The target is a type II toxin-antitoxin system VapC family toxin from Catalimonadaceae.

Target sequence: MIDSNIVIYGSQAGYQYLRDYLGKQNIAISKVTLIEVLGYHLLKENEKIRLGQILSTCHQFTIDDVIIQKSIDLKQQKKMSLGDAIIAATALHYQRLLVTANTSDFSWISDLQIHNPIH

Starting binder sequence: GEEEEEEERKRRLREELEELFIEYSQVFAEAGNPRLHWAFLDALDEVVEESPDVEEAREALRRAYERLLERLRQ

Predicted starting complex, target first:
Amino acid sequence: MIDSNIVIYGSQAGYQYLRDYLGKQNIAISKVTLIEVLGYHLLKENEKIRLGQILSTCHQFTIDDVIIQKSIDLKQQKKMSLGDAIIAATALHYQRLLVTANTSDFSWISDLQIHNPIH
Amino acid sequence: GEEEEEEERKRRLREELEELFIEYSQVFAEAGNPRLHWAFLDALDEVVEESPDVEEAREALRRAYERLLERLRQ
Repeated sequence: MIDSNIVIYGSQAGYQYLRDYLGKQNIAISKVTLIEVLGYHLLKENEKIRLGQILSTCHQFTIDDVIIQKSIDLKQQKKMSLGDAIIAATALHYQRLLVTANTSDFSWISDLQIHNPIH
Repeated sequence: GEEEEEEERKRRLREELEELFIEYSQVFAEAGNPRLHWAFLDALDEVVEESPDVEEAREALRRAYERLLERLRQ
């Protein structure tokens, strides 16, 4: 499972090593990642289309009541953003490795497997 | 500087290719084939690095698209 930063880095020049890693994985996102990536108000129309194409090739987990409850439980334990809580809750529920450049934001969560693919 | 001018040239070239890229890459996105879609992004990077101008870049991108499209049909 990847977060919004990994999607953005994977779309950028100079990240061929990241794309090679991602191509060997069954990549998934939370639907919150659609909001985080495509919702940026300065995003140019063609950039939005290109990022949308990338996102459409990922498996997309919905934010259902189980994910909401797990996100609430996480946010009650430690200060974290809404997006991070949803992403962590989703990865926990579906037992997915969380692939992120910001491992420190999630490392306190004992049952969560985390990998930073950025060199 | 010369390095800054080269990076600006590549940025402009990538911008010039954006519409063509998203037009071609829609085929891979609709097929739900992430490996080929990632490979086409790699091809875009190579075209931007290697091409001297927009006309050569557009032709190189078209050839890369056709090569990857052949893999999709297999």

Every structure and every effect described here is computed by a structural model rather than measured; the effects are likely, but none is verified.

The first candidate is built on the starting binder, which serves as the first incumbent. Binding of the binder after Trp38 to Leu and Asp42 to Asn is predicted to be better than that of the incumbent. Both positions lie on helix 2. Trp38 packs against target Gly10, Arg19, Leu22, Ile27 and Ile54, whereas Leu38 keeps only Arg19 and Leu22. Asp42 forms a salt bridge with target Arg19; Asn42 replaces it with hydrogen bonds to Arg19 and Asp20. A plausible reason is that neutral Asn sits more comfortably beside acidic Asp20 than Asp does, though the two mutations are not separated. Both are carried forward.

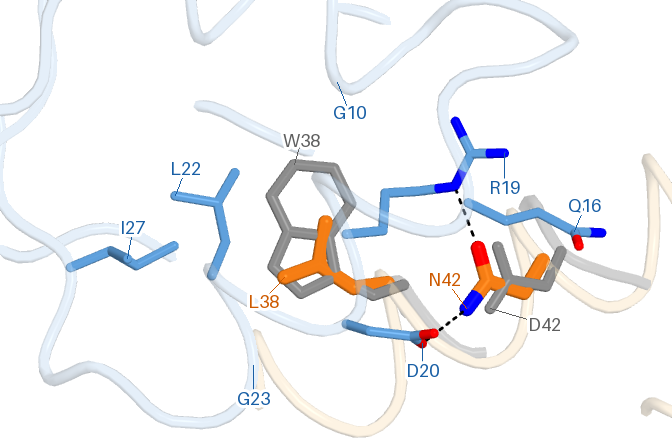
Close-up of Trp38 to Leu and Asp42 to Asn, with the old side chains in gray, the new ones in orange and target residues including Arg19, Asp20 and Leu22 in blue. Here and below, any dashes link polar atoms that lie close in one sampled model; the discussion ignores those that don't recur across predictions.

His37 to Phe with Glu46 to Ser, both on helix 2: the predicted effect is neutral for binding. Phe37 packs on the same target residues as His37, namely Gln53, Ile54 and Thr57. Glu46 only grazes target Gln16, and Ser46 has no steady contact at all. The likely reading is that an aromatic ring at position 37 serves about as well with or without the polar character of His. The incumbent is retained.

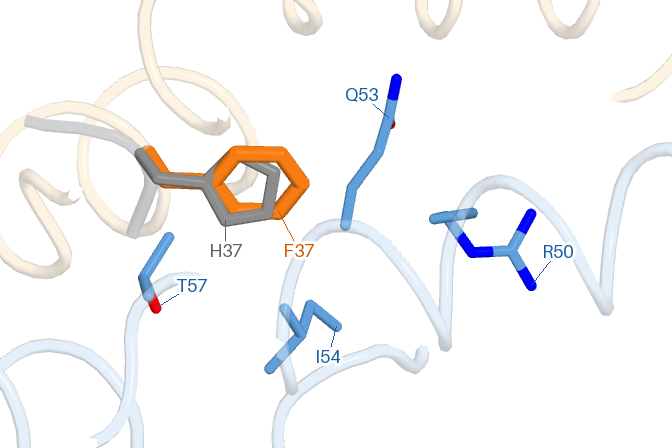
Close-up of His37 to Phe, with target residues Arg50, Gln53, Ile54 and Thr57.

According to the prediction, the variant with Ile22 to Met and Gln26 to Arg binds the target worse than the incumbent. Both residues are on helix 1. Met22 still packs on target Asn46 and Ile49 and adds Arg50, but the hydrogen bond from the backbone of residue 22 to target Gln53 disappears. Gln26 also hydrogen-bonds to Gln53, while Arg26 merely brushes it. His37 gains a bond to Gln53, yet the weaker polar hold of helix 1 on that residue may account for the loss. Neither mutation is kept.

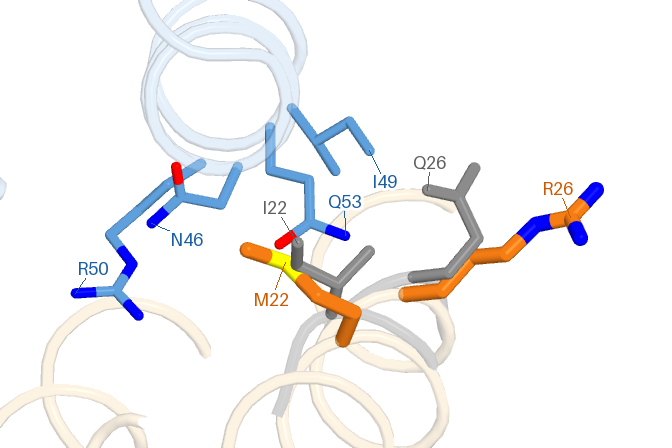
Close-up of Ile22 to Met and Gln26 to Arg, with target residues Asn46, Ile49, Arg50 and Gln53.

Binding of the binder after Glu19 to Ile and Ser25 to Pro, both on helix 1, is predicted to be far worse than that of the incumbent. Glu19 makes only marginal contact with target Asn46, and Ile19 makes none that lasts. Ser25 hydrogen-bonds to target Gln53; Pro25 packs on it instead. Nearby, Glu18 no longer packs on Asn46, nor Phe21 on Arg50. Proline tends to disturb helices, which could explain these wider changes, although Ile19 may contribute. The incumbent is unchanged.

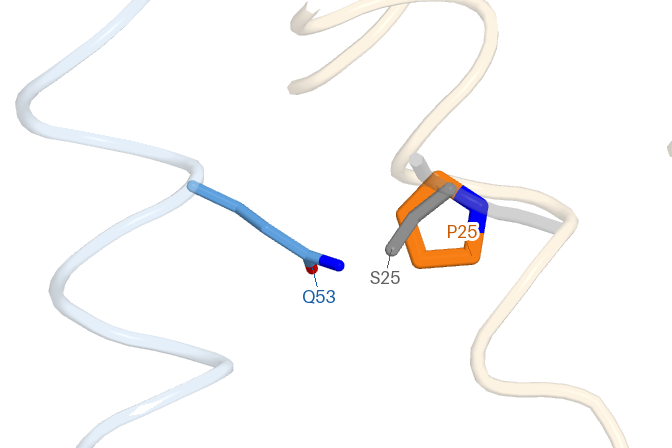
Close-up of Ser25 to Pro, with target residue Gln53.

Ile22 to Leu, Pro34 to Val and Leu38 to Asp, the first on helix 1 and the others on helix 2: the predicted effect is strongly unfavorable for binding. In the incumbent, Ile22 packs on target Asn46 and Ile49 and bonds to Gln53 through its backbone, Pro34 packs on Ile27 and Thr57, and Leu38 packs on Arg19 and Leu22. The model finds no reliable placement for the variant, so its own contacts cannot be read. A charged Asp where Leu38 meets target Leu22 is a plausible culprit, but the three mutations are not tested apart. All are dropped.

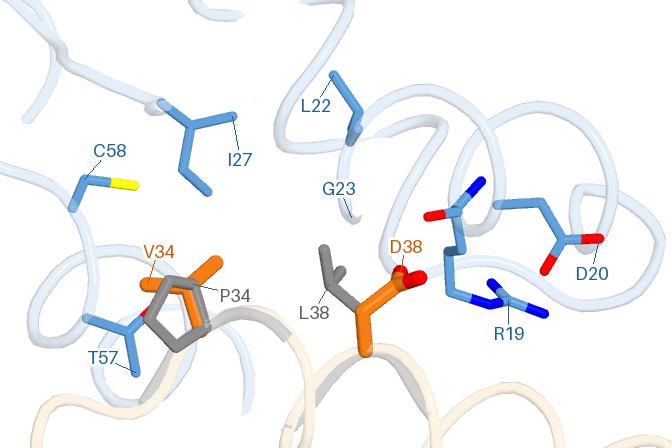
Close-up of Pro34 to Val and Leu38 to Asp, the variant laid onto the earlier design's pose, with target residues including Arg19, Leu22, Ile27 and Thr57.

According to the prediction, the variant with Pro34 to Ser and Leu41 to Ser binds the target about as well as the incumbent. Both sites are on helix 2. Ser34 retains the packing of Pro34 on target Ile27 and Thr57. Leu41 packs on target Arg19 and Ile54, and Ser41 keeps only Arg19. Elsewhere, Glu18 gains a hydrogen bond to target Asn46, which may offset the lost packing. The incumbent stays in place.

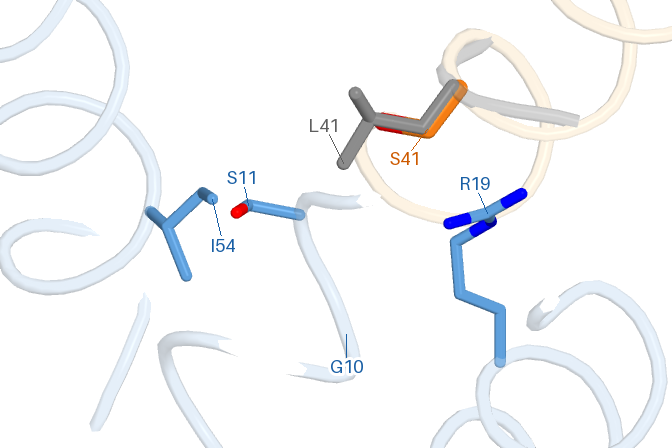
Close-up of Leu41 to Ser, with target residues Gly10, Ser11, Arg19 and Ile54.

Binding of the binder after Gln26 to Arg on helix 1, with Leu41 to Arg and Asp45 to Leu on helix 2, is predicted to be far worse than that of the incumbent. Gln26 hydrogen-bonds to target Gln53, and Leu41 packs on Arg19 and Ile54. Asp45 forms a salt bridge with Arg19, packs on Gln16 and bonds to the backbone of Gly14. No dependable pose emerges for the variant. Adding positive charge at position 41 while removing the negative charge at 45 probably creates repulsion around target Arg19, but the share of each mutation is unknown. None is adopted.

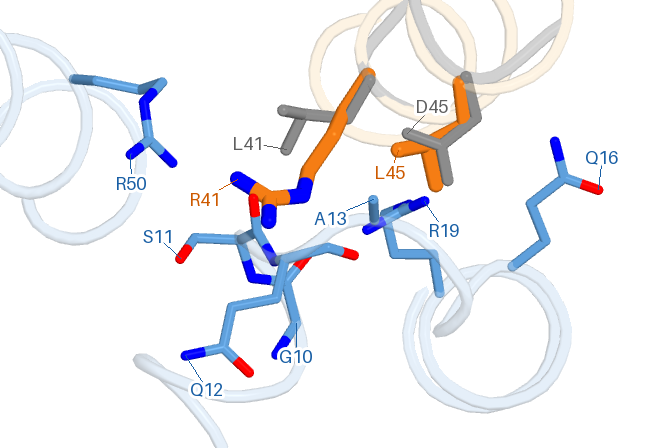
Close-up of Leu41 to Arg and Asp45 to Leu, the variant laid onto the earlier design's pose, with target residues including Ala13, Gln16, Arg19 and Arg50.

Asn42 to Leu with Asp45 to Asn, both on helix 2: the predicted effect is strongly unfavorable for binding. Asn42 packs on target Gln16 and Arg19 and hydrogen-bonds to Arg19 and Asp20, while Asp45 supplies the salt bridge to Arg19. The modelled variant does not settle convincingly on the target. The likely problem is lost polarity and charge, since Leu42 has no polar side chain and Asn45 is neutral. The pair does not show which loss matters more, and the incumbent stands.

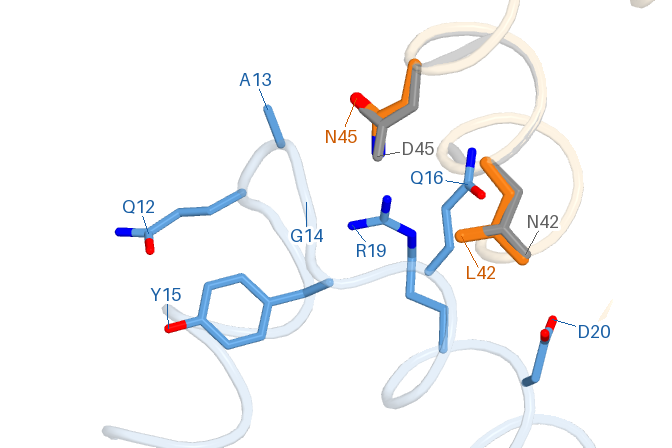
Close-up of Asn42 to Leu and Asp45 to Asn, the variant laid onto the earlier design's pose, with target residues including Gly14, Gln16, Arg19 and Asp20.

According to the prediction, the variant with Arg14 to Gln on helix 1 and Asn42 to Lys on helix 2 binds the target far worse than the incumbent. Arg14 packs on target Ala13, a modest contact, whereas Asn42 holds Arg19 and Asp20 by hydrogen bonds. The variant's position on the target is unresolved. Lys42 would bring a positive charge near target Arg19, so repulsion is a reasonable inference, with the effect of Gln14 left open. Neither mutation is carried forward.

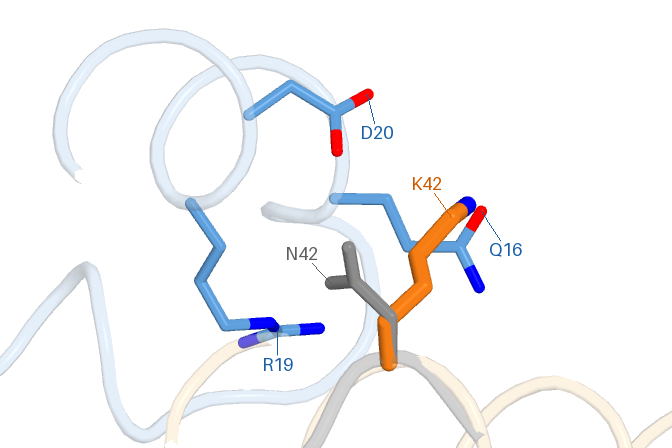
Close-up of Asn42 to Lys, the variant laid onto the earlier design's pose, with target residues Gln16, Arg19 and Asp20.

Binding of the binder after His37 to Leu, Leu38 to Phe and Asn42 to Ser, all on helix 2, is predicted to be on par with that of the incumbent. Leu37 keeps target Gln53 and Ile54 but leaves Thr57. Phe38 stays on Arg19 and Leu22 and also reaches Ile27 and Ile54. Ser42 packs on Gln16 and bonds to Arg19, losing the bond to Asp20, and Asp45 loses its bond to the backbone of Gly14. The broader packing of Phe38 may compensate for the thinner polar contacts. The incumbent remains.

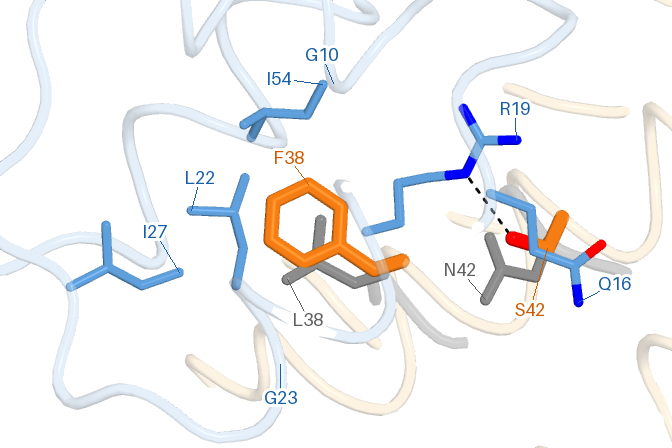
Close-up of Leu38 to Phe and Asn42 to Ser, with target residues including Gln16, Arg19, Leu22, Ile27 and Ile54.

His37 to Leu on helix 2 with Tyr65 to Phe on helix 3: the predicted effect is favorable for binding. Leu37 packs on target Gln53 and Ile54, giving up the contact of His37 with Thr57. Residue 65 has no steady contact with the target as either Tyr or Phe. The listed contacts therefore do not explain the gain, and the two mutations cannot be credited separately. Both join the incumbent.

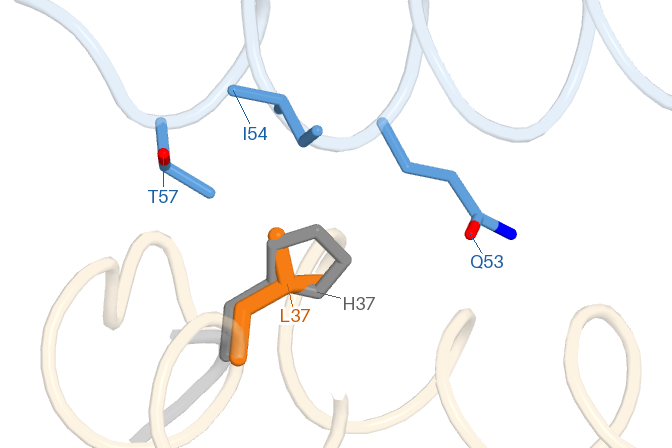
Close-up of His37 to Leu, with target residues Gln53, Ile54 and Thr57.

According to the prediction, the variant with Leu38 to Ile and Asn42 to Thr, both on helix 2, binds the target far worse than the incumbent. Leu38 packs on target Arg19 and Leu22, and Asn42 hydrogen-bonds to Arg19 and Asp20. The model does not place the new side chains with any assurance. Ile and Thr both branch next to the backbone, a shape less favorable in helices, which may contribute even though their polarity resembles that of the residues they replace. The incumbent is kept.

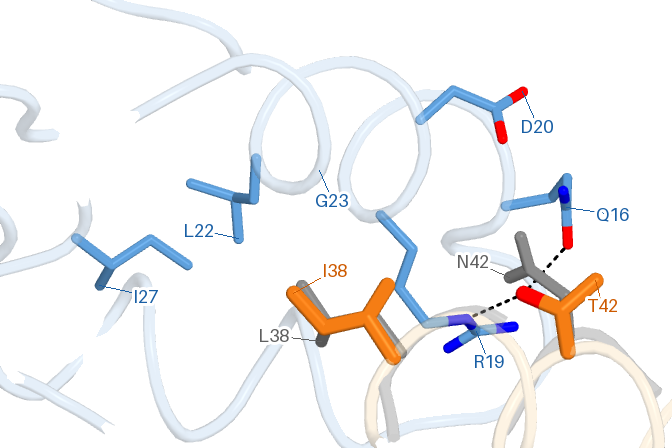
Close-up of Asn42 to Thr and Leu38 to Ile, with target residues including Gln16, Arg19, Asp20 and Leu22.

Binding of the binder after Glu18 to Pro and Ala29 to Phe, both on helix 1, is predicted to be far worse than that of the incumbent. Pro18 still packs on target Asn46 but lacks the salt bridge of Glu18 to Arg50. Phe29 keeps the packing of Ala29 on Gln53 and adds Ser56. Meanwhile, Ile22 loses its packing on Arg50 and its backbone bond to Gln53, and Pro34 leaves Ile27. A helix disturbed by proline would fit these losses, although bulky Phe29 is not ruled out. Both mutations are set aside.

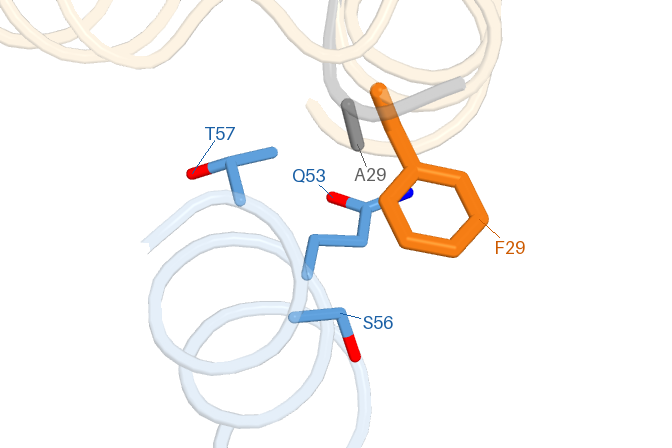
Close-up of Ala29 to Phe, with target residues Gln53, Ser56 and Thr57.

Ser25 to Tyr on helix 1 with Asp45 to Phe on helix 2: the predicted effect is strongly unfavorable for binding. Ser25 hydrogen-bonds to target Gln53. Asp45 pairs with Arg19, bonds to Gln16 and the backbone of Gly14, and packs on Ala13 and Gln16. The variant yields no trustworthy arrangement at the interface. Phe45 cannot replace the negative charge facing Arg19, a likely cost, but Tyr25 also adds considerable bulk. The incumbent is not replaced.

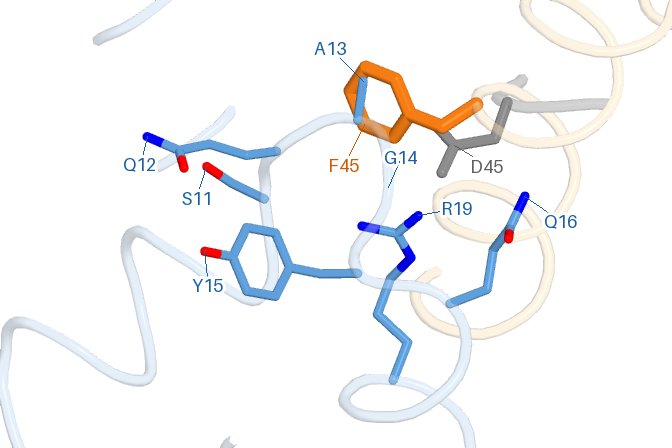
Close-up of Asp45 to Phe, the variant laid onto the earlier design's pose, with target residues including Ala13, Gly14, Gln16 and Arg19.

According to the prediction, the variant with Leu13 to Ile and Ser25 to Ala on helix 1, and Glu59 to Arg on helix 3, binds the target no differently from the incumbent. Positions 13 and 59 have no steady contact with the target before or after mutation. Ala25 loses the hydrogen bond of Ser25 to target Gln53 and keeps only a faint touch. Gln26 and the backbone of Ile22 still bond to Gln53, which may be why the loss is tolerated. The incumbent continues unaltered.

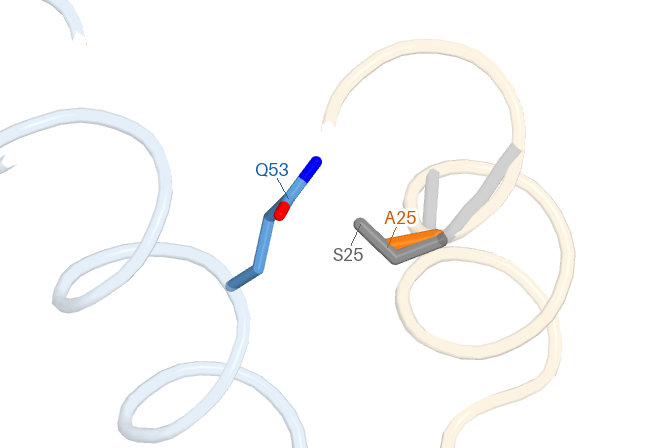
Close-up of Ser25 to Ala, with target residue Gln53.

Binding of the binder after Glu19 to Pro on helix 1 and Asn42 to Tyr on helix 2 is predicted to be far worse than that of the incumbent. Glu19 sits at the edge of the contact with target Asn46, while Asn42 packs on Gln16 and Arg19 and bonds to Arg19 and Asp20. The variant's pose is too uncertain to interpret. Tyr42 is much larger than Asn and may not fit the same space, but Pro19 could equally disturb its helix. Neither change is retained.

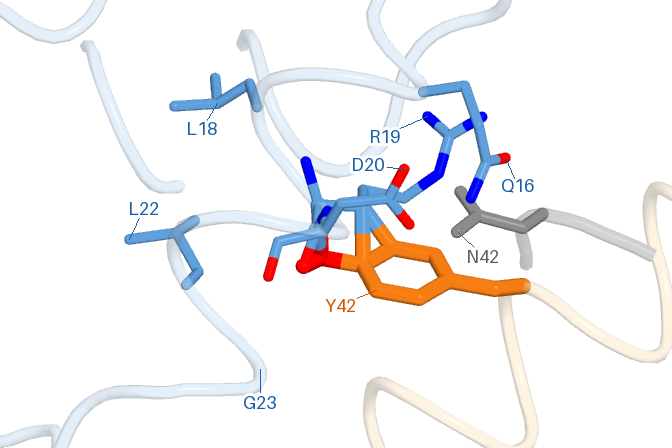
Close-up of Asn42 to Tyr, with target residues including Gln16, Arg19, Asp20 and Leu22.

Ile22 to Leu on helix 1 with Pro34 to Ala and Leu44 to Gln on helix 2: the predicted effect is favorable for binding. Leu22 reproduces the contacts of Ile22, packing on target Asn46, Ile49 and Arg50 and bonding to Gln53 through its backbone. Ala34 stays on Ile27 but leaves Thr57. Leu44 has no steady target contact, whereas Gln44 hydrogen-bonds to Arg50; this new polar contact may help, despite Arg14 now lying near the like-charged Arg50. The contributions are not isolated. All three mutations enter the incumbent.

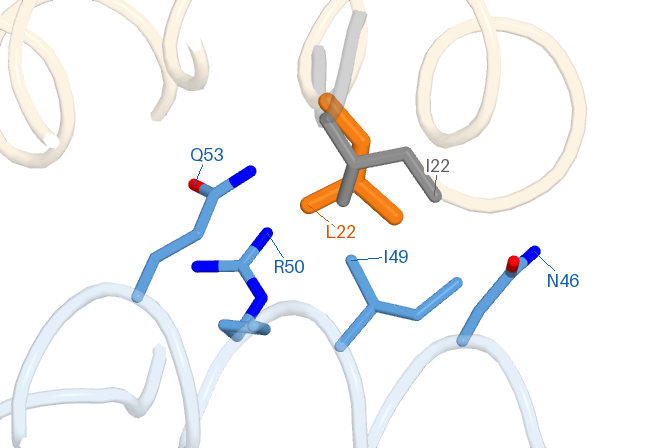
Close-up of Ile22 to Leu, with target residues Asn46, Ile49, Arg50 and Gln53.

According to the prediction, the variant with Lys10 to Arg and Phe21 to Met on helix 1, and Leu41 to Met on helix 2, binds the target about as well as the incumbent. Residue 10 makes no steady contact in either form. Met21 loses the packing of Phe21 on target Arg50, while Met41 keeps Arg19 and Ile54 and adds Arg50. Glu18 exchanges its salt bridge with Arg50 for a hydrogen bond to Asn46, Asn42 gains a bond to the backbone of Gln16, and contacts from Arg14 to Ala13 and Ser25 to Gln53 vanish. These gains and losses may roughly cancel. The incumbent holds.

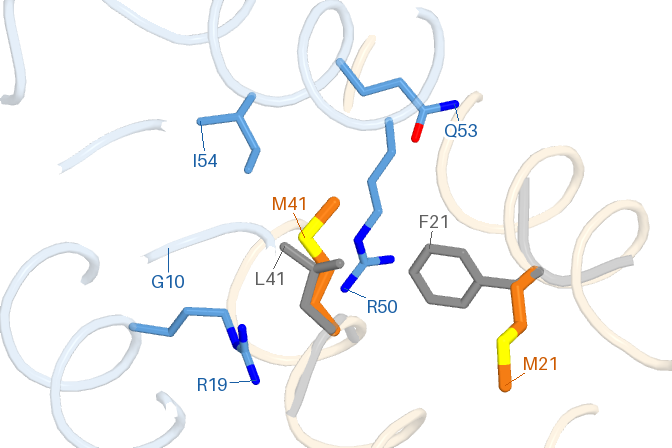
Close-up of Leu41 to Met and Phe21 to Met, with target residues including Arg19, Arg50, Gln53 and Ile54.

Binding of the binder after Ala34 to Tyr, Leu41 to Ala and Asn42 to Ser, all on helix 2, is predicted to be worse than that of the incumbent. Tyr34 packs on target Ile27 and Thr57 and bonds to the backbone of Gln25, which Arg35 now also contacts. However, Ala41 retains Arg19 without Ile54, and Ser42 loses its packing on Arg19 and its bond to Asp20. The combined thinning at 41 and 42 may outweigh what Tyr34 adds. None of the three is carried forward.

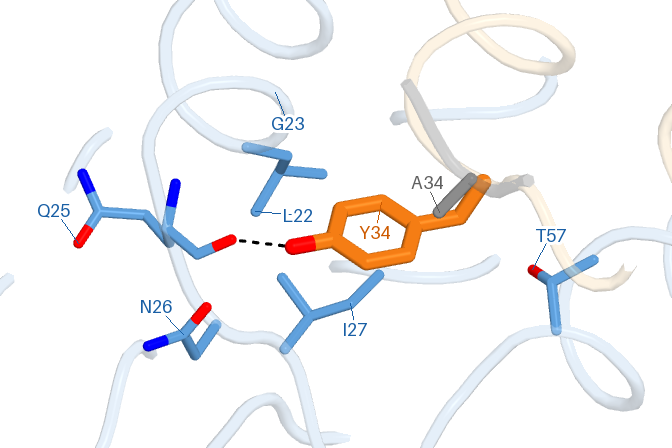
Close-up of Ala34 to Tyr, with target residues including Gln25, Ile27 and Thr57.

The overall best design is therefore the last incumbent, carrying Leu22, Ala34, Leu37, Leu38, Asn42, Gln44 and Phe65. It is predicted to bind far better than the starting binder, with a confidently modelled interface.

Final binder sequence: GEEEEEEERKRRLREELEELFLEYSQVFAEAGNARLLLAFLNAQDEVVEESPDVEEAREALRRAFERLLERLRQ

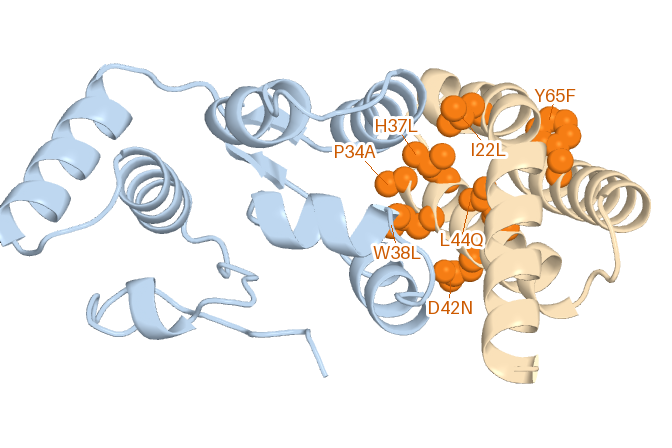
The whole final complex, with the target in pale blue, the binder in pale orange and the side chains that differ from the start as orange spheres.

Taken together, the predictions favor a binder that meets target Arg19 with a negative charge at position 45 and a compact polar side chain at 42. Every replacement of Asp45 fails badly, though always alongside another mutation. At 42, Asn is the best supported choice; Ser is tolerated in one combination but not in another, while Leu, Lys, Thr and Tyr all appear in failed candidates. Position 38 favors Leu, with Phe a possible alternative, and Asp and Ile both occur in poor combinations.

On helix 1, the predictions favor Leu or Ile at 22, packing on target Asn46, Ile49 and Arg50 while the backbone bonds to Gln53. Gln26 supports the same Gln53, and Arg there accompanies losses. Ser25 adds a bond that appears dispensable, since Ala is tolerated. Leu37 suits Gln53 and Ile54, and a small residue at 34 suffices beside Ile27. Position 41 accepts Leu, Met or Ser, with less certainty about Ala, and Gln44 offers a promising bond to Arg50. The patterns to avoid are added positive charge near Arg19, loss of the acid at 45 and proline within helix 1, with the caveat that most of these lessons come from mutations tested together.